Target, acyl carrier protein from Diutina rugosa: MLSRFASLRSVAGRLAVARPAVRVMTPFRSYAVDAHAKEAAAERVFDILESYAKITDPSKITLDASFTTDLHLDSLDVAEVVMQLEEEFSIEIPDEEIDEITTVGGAVDYVLRQPDAV

Starting nanobody, numbered sequentially along its chain like the target: EVQLVESGGGLVQAGGSLRLSCAASGFRSRIARSYWYRQAPGKEREWVAAINQRRRAFYADSVKGRFTISRDNSKNTVYLQMNSLKPEDTAVYYCNVMRFVDYNSQEHYWGQGTQVTVSS

The predicted pose of the binder on its target:
């Protein structure tokens, strides 16, 4: 039995793949360690967003998603999400840096740059 | 090829219970998150529950306290235990899984759906 839903491809997918940025840094660096750290941080950011009451369809939470245009969060929502990020990762995000955090992936990258994030 | 197969749907009286399963195969990397959605006739598809790799679970308000999502990583299978079922829970239930594909993207995969019918 063939189901239309069983073979769906992600539409958010692979536009960046058209520019293969091959960064060959072996033996100088282990990308597996960096990738696991990024995936772990992303999972925690996704957890915050999936528990947020205004987000009713978690599949719309993608690393490319804009908080305002794709997830439909207003400025108060974004401030609340930022406060939850600060609590989750035990960091302080200065007001002037909040404006730079516009996408889910941007939030993940921001957290990864913080030396005292937990 | 990636495949998701839901099972466990059926007809049940109000107040009853069902357990749905979603078996995933063909994945080369870990499933990062798994979800259940449902779609009733004439309505939009809605999210029901999610579970991450650490087995932390999240629920829509309409099902909190009645539904439990769980996962068995050794079988790449996610479950939805549905208790205290109501006629408004009648829907086709869909499994969705997400994996990270590269440094800044992810893919979602959908199952075919399984029908749950709750009679009053």
């Amino acid at each position: 039995m063939l189901s239309r839903f069983a073979s769906l491809r992600s539409v958010a997918g692979r536009l960046a793949v058209a520019r293969p940025a091959v960064r060959v840094m072996t033996p100088f660096r282990s990308y597996a360690v960096d990738a696991h750290a990024k995936e772990a941080a992303a999972e925690r950011v996704f957890d915050i967003l999936e528990s947020y009451a205004k987000i009713t369809d978690p599949s719309k939470i993608t690393l490319d998603a804009s908080f305002t245009t794709d997830l439909h969060l207003d400025s108060l929502d974004v401030a609340e999400v930022v406060m939850q990020l600060e609590e989750e990762f035990s960091i302080e995000i200065p007001d002037e840096e909040i404006d730079e955090i516009t996408t889910v992936g941007g939030a993940v990258d921001y957290v990864l740059r913080q030396p005292d994030a937990v | 090829e990636v495949q998701l197969v839901e099972s466990g749907g059926g007809l049940v009286q109000a107040g009853g219970s069902l357990r749905l399963s979603c078996a995933a195969s063909g994945f080369r990397s870990r499933i990062a998150r798994s979800y259940w959605y449902r779609q009733a006739p004439g309505k939009e598809r809605e999210w029901v529950a999610a579970i991450n790799q650490r087995r932390r679970a999240f629920y829509a308000d309409s099902v909190k306290g009645r539904f439990t999502i769980s996962r068995d990583n050794s079988k790449n299978t996610v479950y939805l235990q549905m208790n205290s079922l109501k006629p408004e829970d009648t829907a086709v239930y869909y499994c969705n899984v997400m994996r990270f594909v590269d440094y800044n993207s992810q893919e979602h995969y959908w199952g075919q759906g399984t029908q749950v019918t709750v009679s009053s």

None of these binders has been made or tested, and all structures and effects on binding are predictions.

## Step 1: N52R

Problem: Is N52R, in the binder's CDR2, predicted to loosen its hold on the target?

Solution: Yes, the predicted hold is weaker than that of the template, meaning the best design so far, here the starting nanobody. Arginine adds length and positive charge, but neither version has a reliable binding pose, so contacts cannot explain the decline.

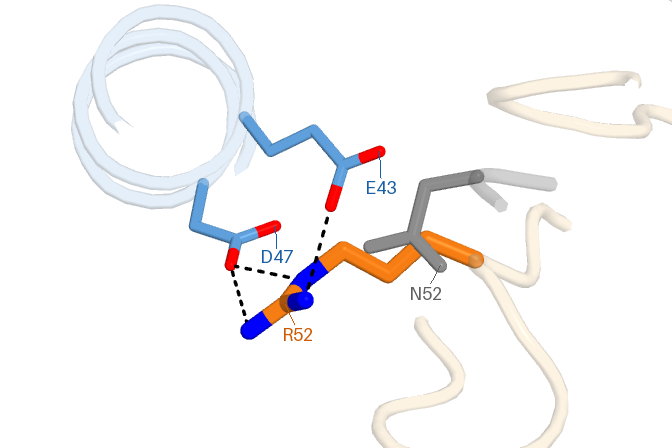
N52R near target E43 and D47, with the old side chain gray, the new one orange and target residues blue. The close-ups each come from a single predicted structure, whose polar contacts are dashed; the description keeps to bonds found in a majority of the models.

## Step 2: E107L

Problem: Is E107L, in CDR3, bad news for predicted binding?

Solution: It is neither good nor bad. Exchanging an acid for a hydrophobic side chain leaves the pose unresolved, and the template keeps E107.

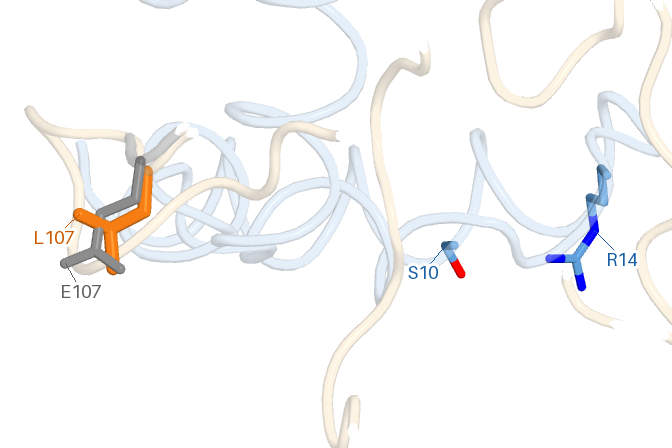
E107L with target S10 and R14.

## Step 3: M98I

Problem: Is M98I, in CDR3, predicted to enhance affinity, reduce it or be neutral?

Solution: It reduces predicted affinity and is dropped. Isoleucine is hydrophobic like methionine, but stiffer and branched next to the backbone. With both poses uncertain, no contact can be blamed.

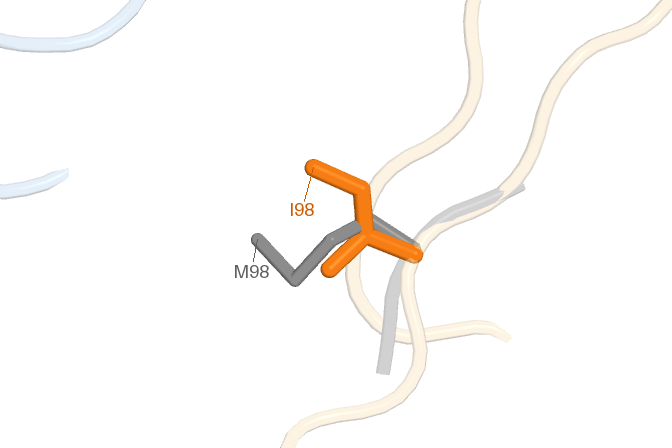
M98I, with the old binder laid onto the new pose and no target residue close enough to draw.

## Step 4: F100Q

Problem: After F100Q, in CDR3, how well is the binder expected to bind?

Solution: Probably less well, so F100 stays. A polar amide replaces an aromatic ring. The loss of hydrophobic surface may matter, though neither pose is dependable enough to show it.

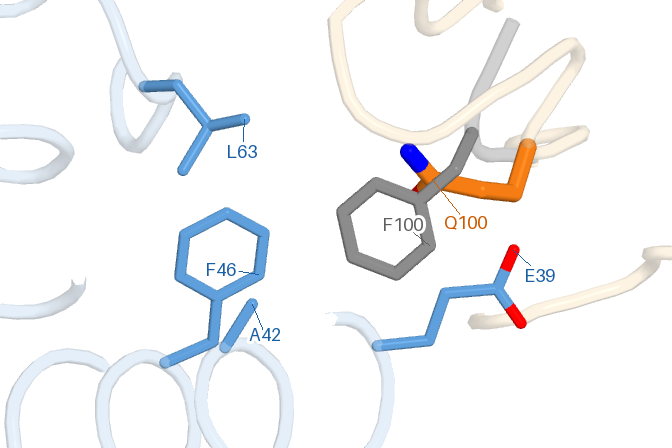
F100Q with target E39, A42, F46 and L63.

## Step 5: V101Y

Problem: Does V101Y, in CDR3, weaken the modelled hold?

Solution: Yes, the modelled hold weakens, and V101 stays. Tyrosine is much bulkier than valine, but the binder's placement is still too uncertain to give a reason.

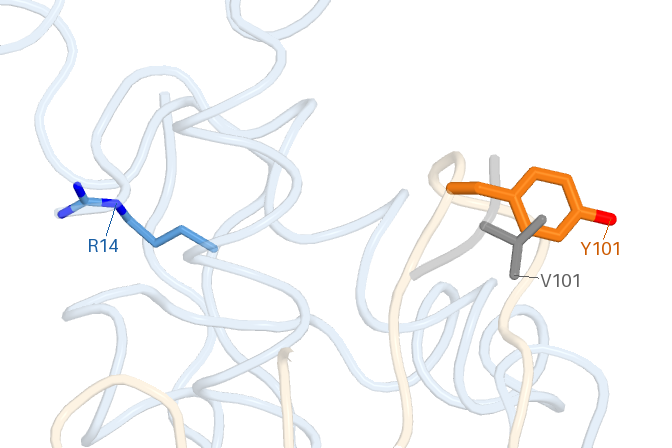
V101Y with target R14.

## Step 6: R33A

Problem: Is R33A, in CDR1, bad news for predicted binding?

Solution: Yes, it is bad news, and R33 is retained. Alanine removes a positive charge and most of the side chain. Without a trustworthy pose for either version, the lost partners cannot be identified.

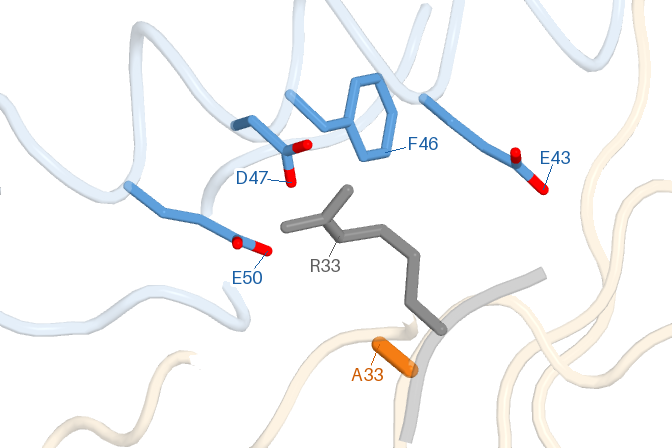
R33A with target E43, F46, D47 and E50.

## Step 7: Q106T

Problem: How should Q106T, in CDR3, be classed for predicted affinity?

Solution: As affinity-enhancing, and it joins the template. A credible pose now emerges, in which binder T106 packs against target L63 and hydrogen-bonds to its backbone. Threonine carries a hydroxyl and a methyl on a short side chain, which plausibly suits a loop offering both polar backbone and a hydrophobic leucine.

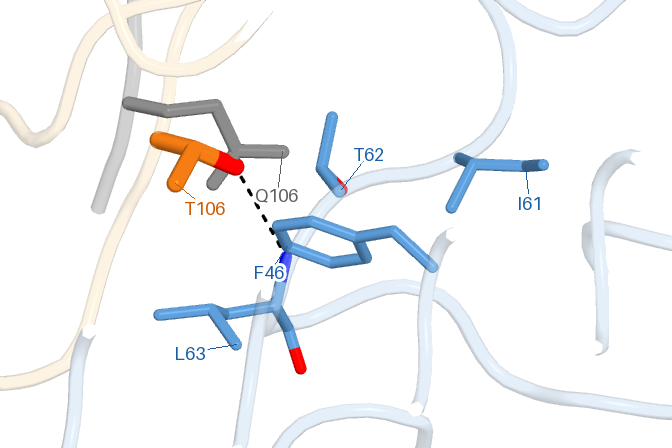
Q106T with target F46, I61, T62 and L63.

## Step 8: H108R

Problem: After H108R, in CDR3, what binding is expected?

Solution: Probably far weaker binding, so H108 stays. The histidine rests against target S59 and hydrogen-bonds to the backbone of S59 and I61. With arginine, the pose is no longer reliable. A compact ring probably meets those backbone groups at a spacing that a long, flexible side chain cannot match.

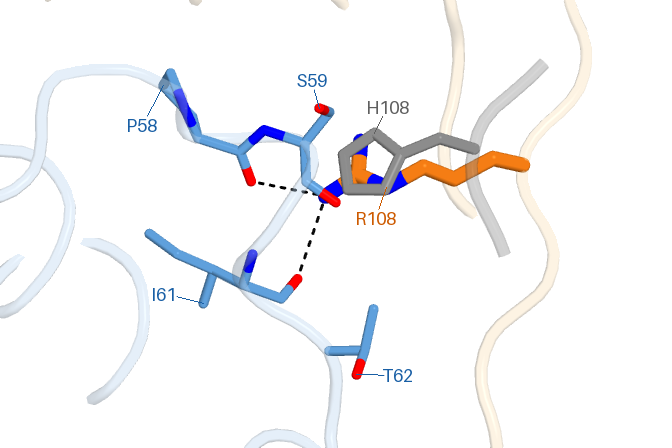
H108R with target P58, S59, I61 and T62.

## Step 9: S105R

Problem: Does S105R, in CDR3, reduce the predicted grip on the target?

Solution: No, the predicted grip becomes firmer, and R105 is carried forward. Serine and arginine both merely graze target L63, so the contacts do not explain the gain. Added positive charge near an acidic surface is one possibility.

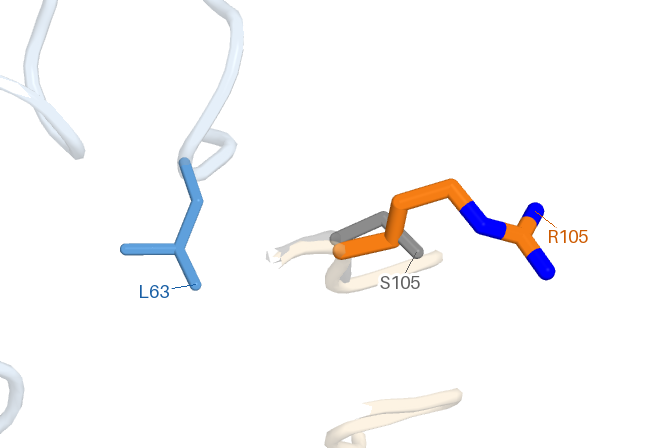
S105R with target L63.

## Step 10: A50P

Problem: Is A50P, in CDR2, unfavorable for computed binding?

Solution: Yes, computed binding declines, and A50 stays. Either residue only brushes target E50, but other contacts shift. Binder N52 stops packing against target E43, and binder R54 loses its salt bridge and backbone hydrogen bond to E43. New salt bridges, from binder R33 to target E43 and binder R54 to target D47, apparently do not compensate. Proline's constrained backbone may reshape CDR2.

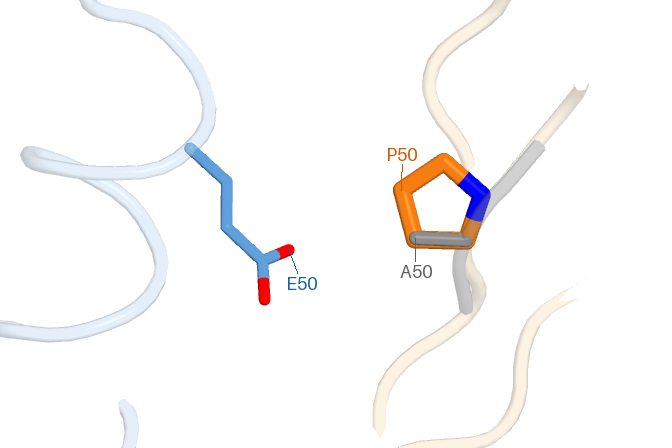
A50P with target E50.

## Step 11: R33L

Problem: Is R33L, in CDR1, predicted to be enhancing, reducing or neutral for affinity?

Solution: It sharply reduces predicted affinity and is discarded. Binder R33 packs against target F46 and E50 and forms salt bridges with D47 and E50. With leucine, no dependable pose remains. Hydrophobic bulk seems a poor substitute for a positive charge facing this acidic helix.

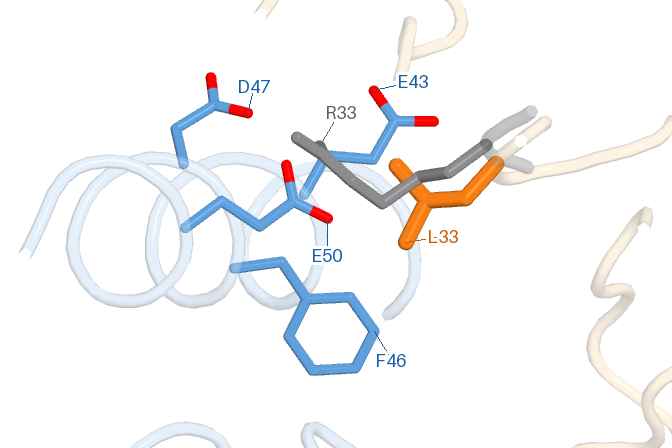
R33L with target E43, F46, D47 and E50.

## Step 12: N104Q

Problem: After N104Q, in CDR3, how well should the binder bind?

Solution: Less well, by prediction, so N104 stays. Asparagine hydrogen-bonds to target K38, whereas glutamine only skims K38 and L63. Binder F100 gains packing against target F46, but binder R54 loses its backbone hydrogen bond to target E43. The extra methylene probably puts the amide out of position.

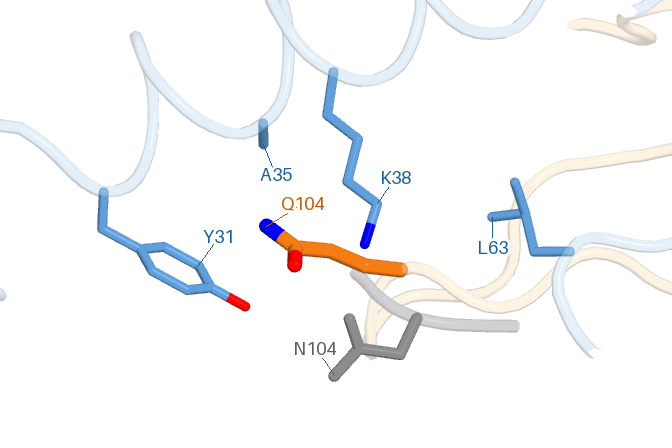
N104Q with target Y31, A35, K38 and L63.

## Step 13: Y103F

Problem: Does Y103F, in CDR3, loosen the predicted hold?

Solution: Yes, the predicted hold loosens, and Y103 is kept. Tyrosine packs against target V33, A35 and K38, while its backbone hydrogen-bonds to K38. Phenylalanine retains only the packing against A35 and K38. Since the lost bond comes from the backbone, the hydroxyl may help indirectly, by seating the residue.

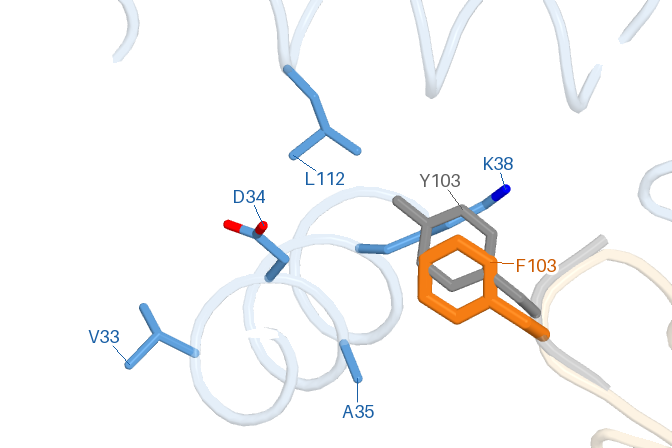
Y103F with target V33, D34, A35, K38 and L112.

## Step 14: F58R

Problem: Is F58R, in CDR2, bad news for modelled binding?

Solution: No, it is good news, and R58 enters the template. Phenylalanine only packs against target D47. Arginine instead lies against target E50, forms a salt bridge with it and hydrogen-bonds to its backbone. A cation likely suits this acidic patch better than a neutral ring.

Other contacts adjust. Binder R33 trades packing on target E50 for packing and a salt bridge with E43, and binder Y37 gains packing against target D57. Binder N52 loses its packing against E43, and binder Q53 its backbone hydrogen bond to that residue.

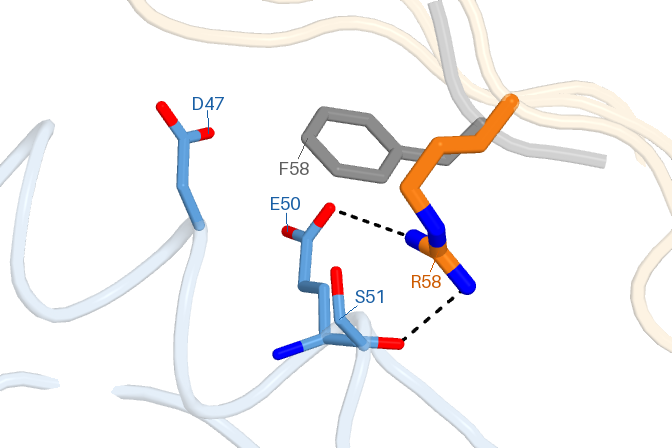
F58R with target D47, E50 and S51.

## Step 15: N104L

Problem: Where does N104L, in CDR3, fall in predicted affinity: enhancing, reducing or neutral?

Solution: It is strongly reducing in the prediction, and N104 stays. Leucine cannot make asparagine's hydrogen bond to target K38 and only grazes K38, L63 and D64. Binder R58 also loses its salt bridge to target E50. Together with N104Q, this suggests that both polarity and length matter here.

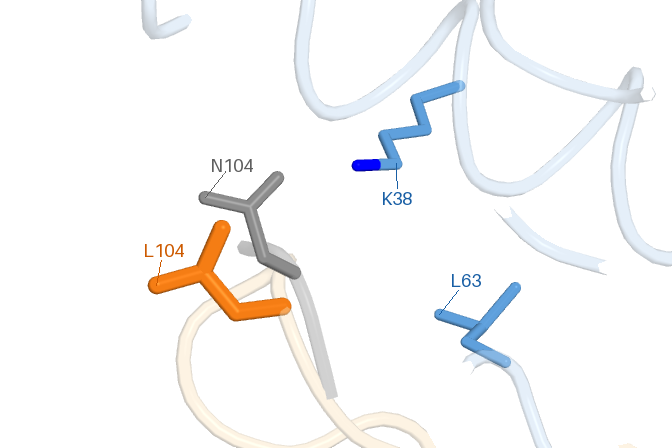
N104L with target K38 and L63.

## Step 16: M98L

Problem: After M98L, in CDR3, how well is the binder expected to bind?

Solution: Probably better, and the template takes L98. Both side chains pack against target F46. Binder H108 gains a hydrogen bond to the backbone of target P58, while binder T106 loses its packing against F46. Leucine may fit more snugly than flexible methionine. M98I did worse, so the position of the branch may matter, although that step used an earlier template with no settled pose.

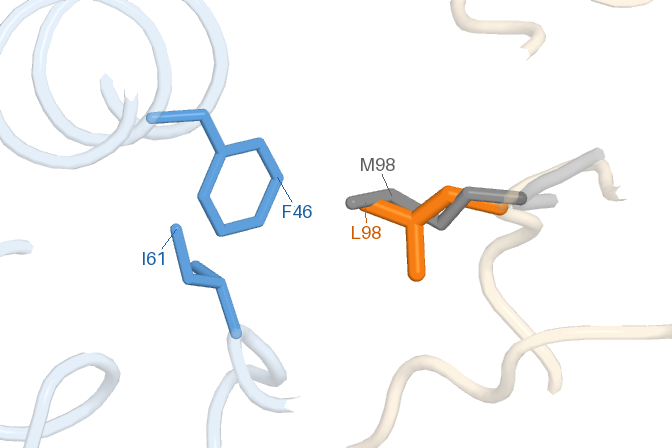
M98L with target F46 and I61.

## Step 17: Y35G

Problem: Does Y35G, in CDR1, reduce the computed hold?

Solution: Yes, the computed hold is greatly reduced, and Y35 stays. Tyrosine hydrogen-bonds to target E50 and packs against E50 and P58, while glycine makes no lasting contact. Binder R33 loses its salt bridge to target E43, and binder Y37 its hydrogen bond and packing with target D57. New packing of binder A32 against target F46 does not make up for this. The ring probably helps brace its neighbors.

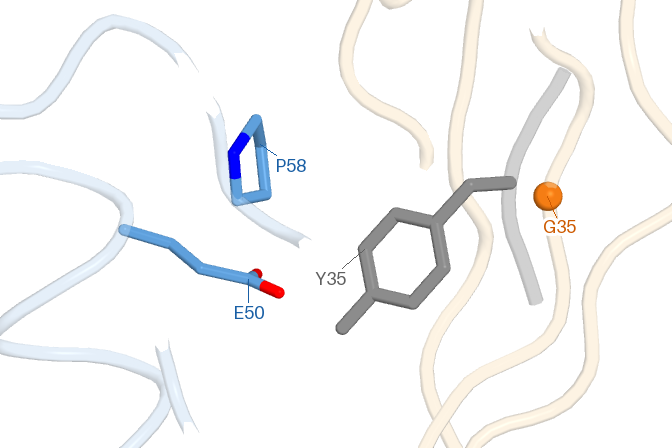
Y35G with target E50 and P58.

## Step 18: Y35I

Problem: Is Y35I, in CDR1, bad news for predicted binding?

Solution: Yes, it is very bad news, and the template is unchanged. Isoleucine packs against target S59 but gives up tyrosine's contacts with E50 and P58. Binder R33 loses its salt bridge to target E43, and binder H108 its hydrogen bonds to the backbone of target P58 and I61. Binder R30 gains a salt bridge to target E39, binder A32 packs against target F46, and binder Y37 hydrogen-bonds to target S59, apparently without compensating. As with glycine, tyrosine's reach and hydroxyl seem to be what is missing.

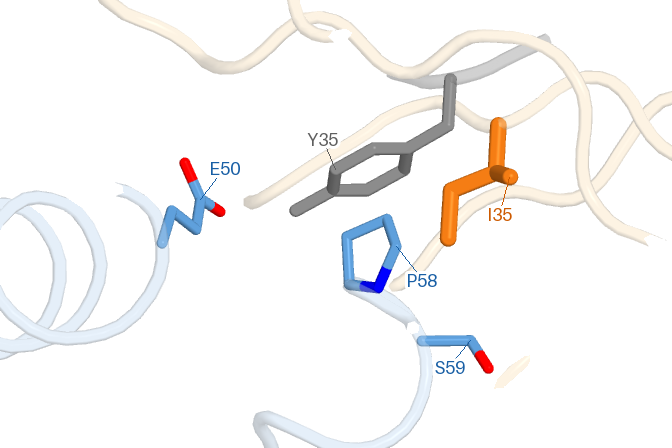
Y35I with target E50, P58 and S59.

## Step 19: R33A

Problem: On the current template, is R33A, in CDR1, predicted to enhance affinity, reduce it or be neutral?

Solution: It greatly reduces predicted affinity, so R33 stays. Arginine here packs against target E43 and F46 and forms salt bridges with E43, D47 and E50. Alanine has no persistent contact, and binder Y37 also stops packing against target D57. A new salt bridge from binder R56 to target D47 is evidently too little. Like R33L, this points to a need for a long, positive side chain.

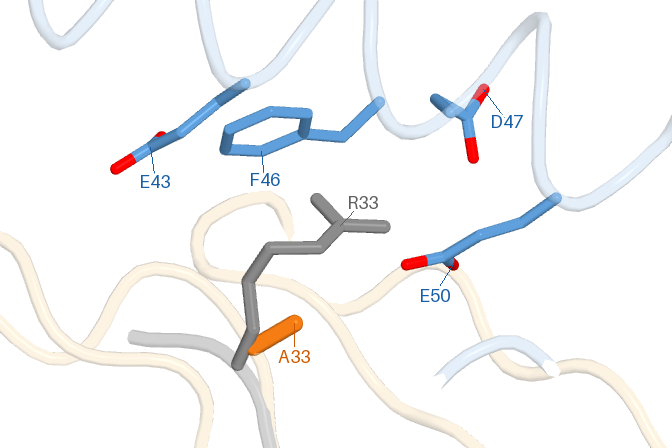
R33A with target E43, F46, D47 and E50.

## The resulting design

The best design carries F58R/M98L/S105R/Q106T. It has a confidently modelled interface and is predicted to bind far better than the starting nanobody.

Final sequence: EVQLVESGGGLVQAGGSLRLSCAASGFRSRIARSYWYRQAPGKEREWVAAINQRRRARYADSVKGRFTISRDNSKNTVYLQMNSLKPEDTAVYYCNVLRFVDYNRTEHYWGQGTQVTVSS

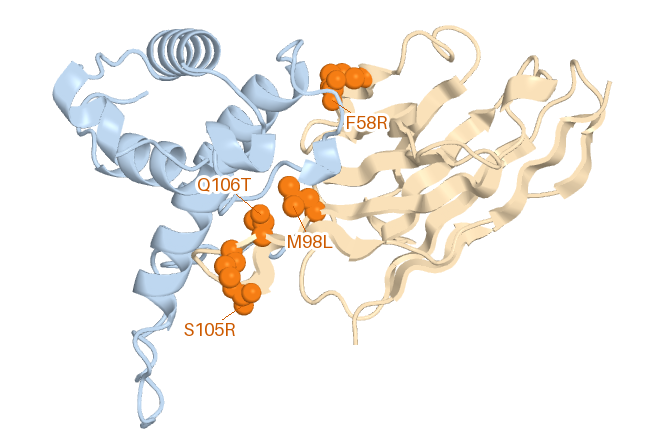
The final complex, with the target pale blue, the binder pale orange and side chains that differ from the start as orange spheres.

## What this target wants

Along the target's acidic helix, the predictions favor long, positive side chains: binder R33 facing E43, D47 and E50, and binder R58 facing E50. Beside them, binder Y35 supplies a ring and hydroxyl spanning target E50 and P58. Hydrophobic contact comes from binder L98 against target F46, and binder F100 against target E39, A42 and L63.

At the target's loop, the predictions favor compact side chains that hydrogen-bond to backbone: binder T106 at L63, and binder H108 at P58 and I61. Binder framework residues Y37, W47 and W110 add aromatic packing around target D57 to S59, though none is varied here. Target K38 is best served, among the variants tried, by binder Y103 and the short amide of N104. Arginine is also favored at binder position 105, for unclear reasons.

The largest predicted losses come from removing the charge at binder position 33, replacing Y35 with glycine or isoleucine, making position 104 hydrophobic and putting arginine at 108. The predictions also disfavor proline at binder position 50 and even the conservative mutations Y103F and N104Q.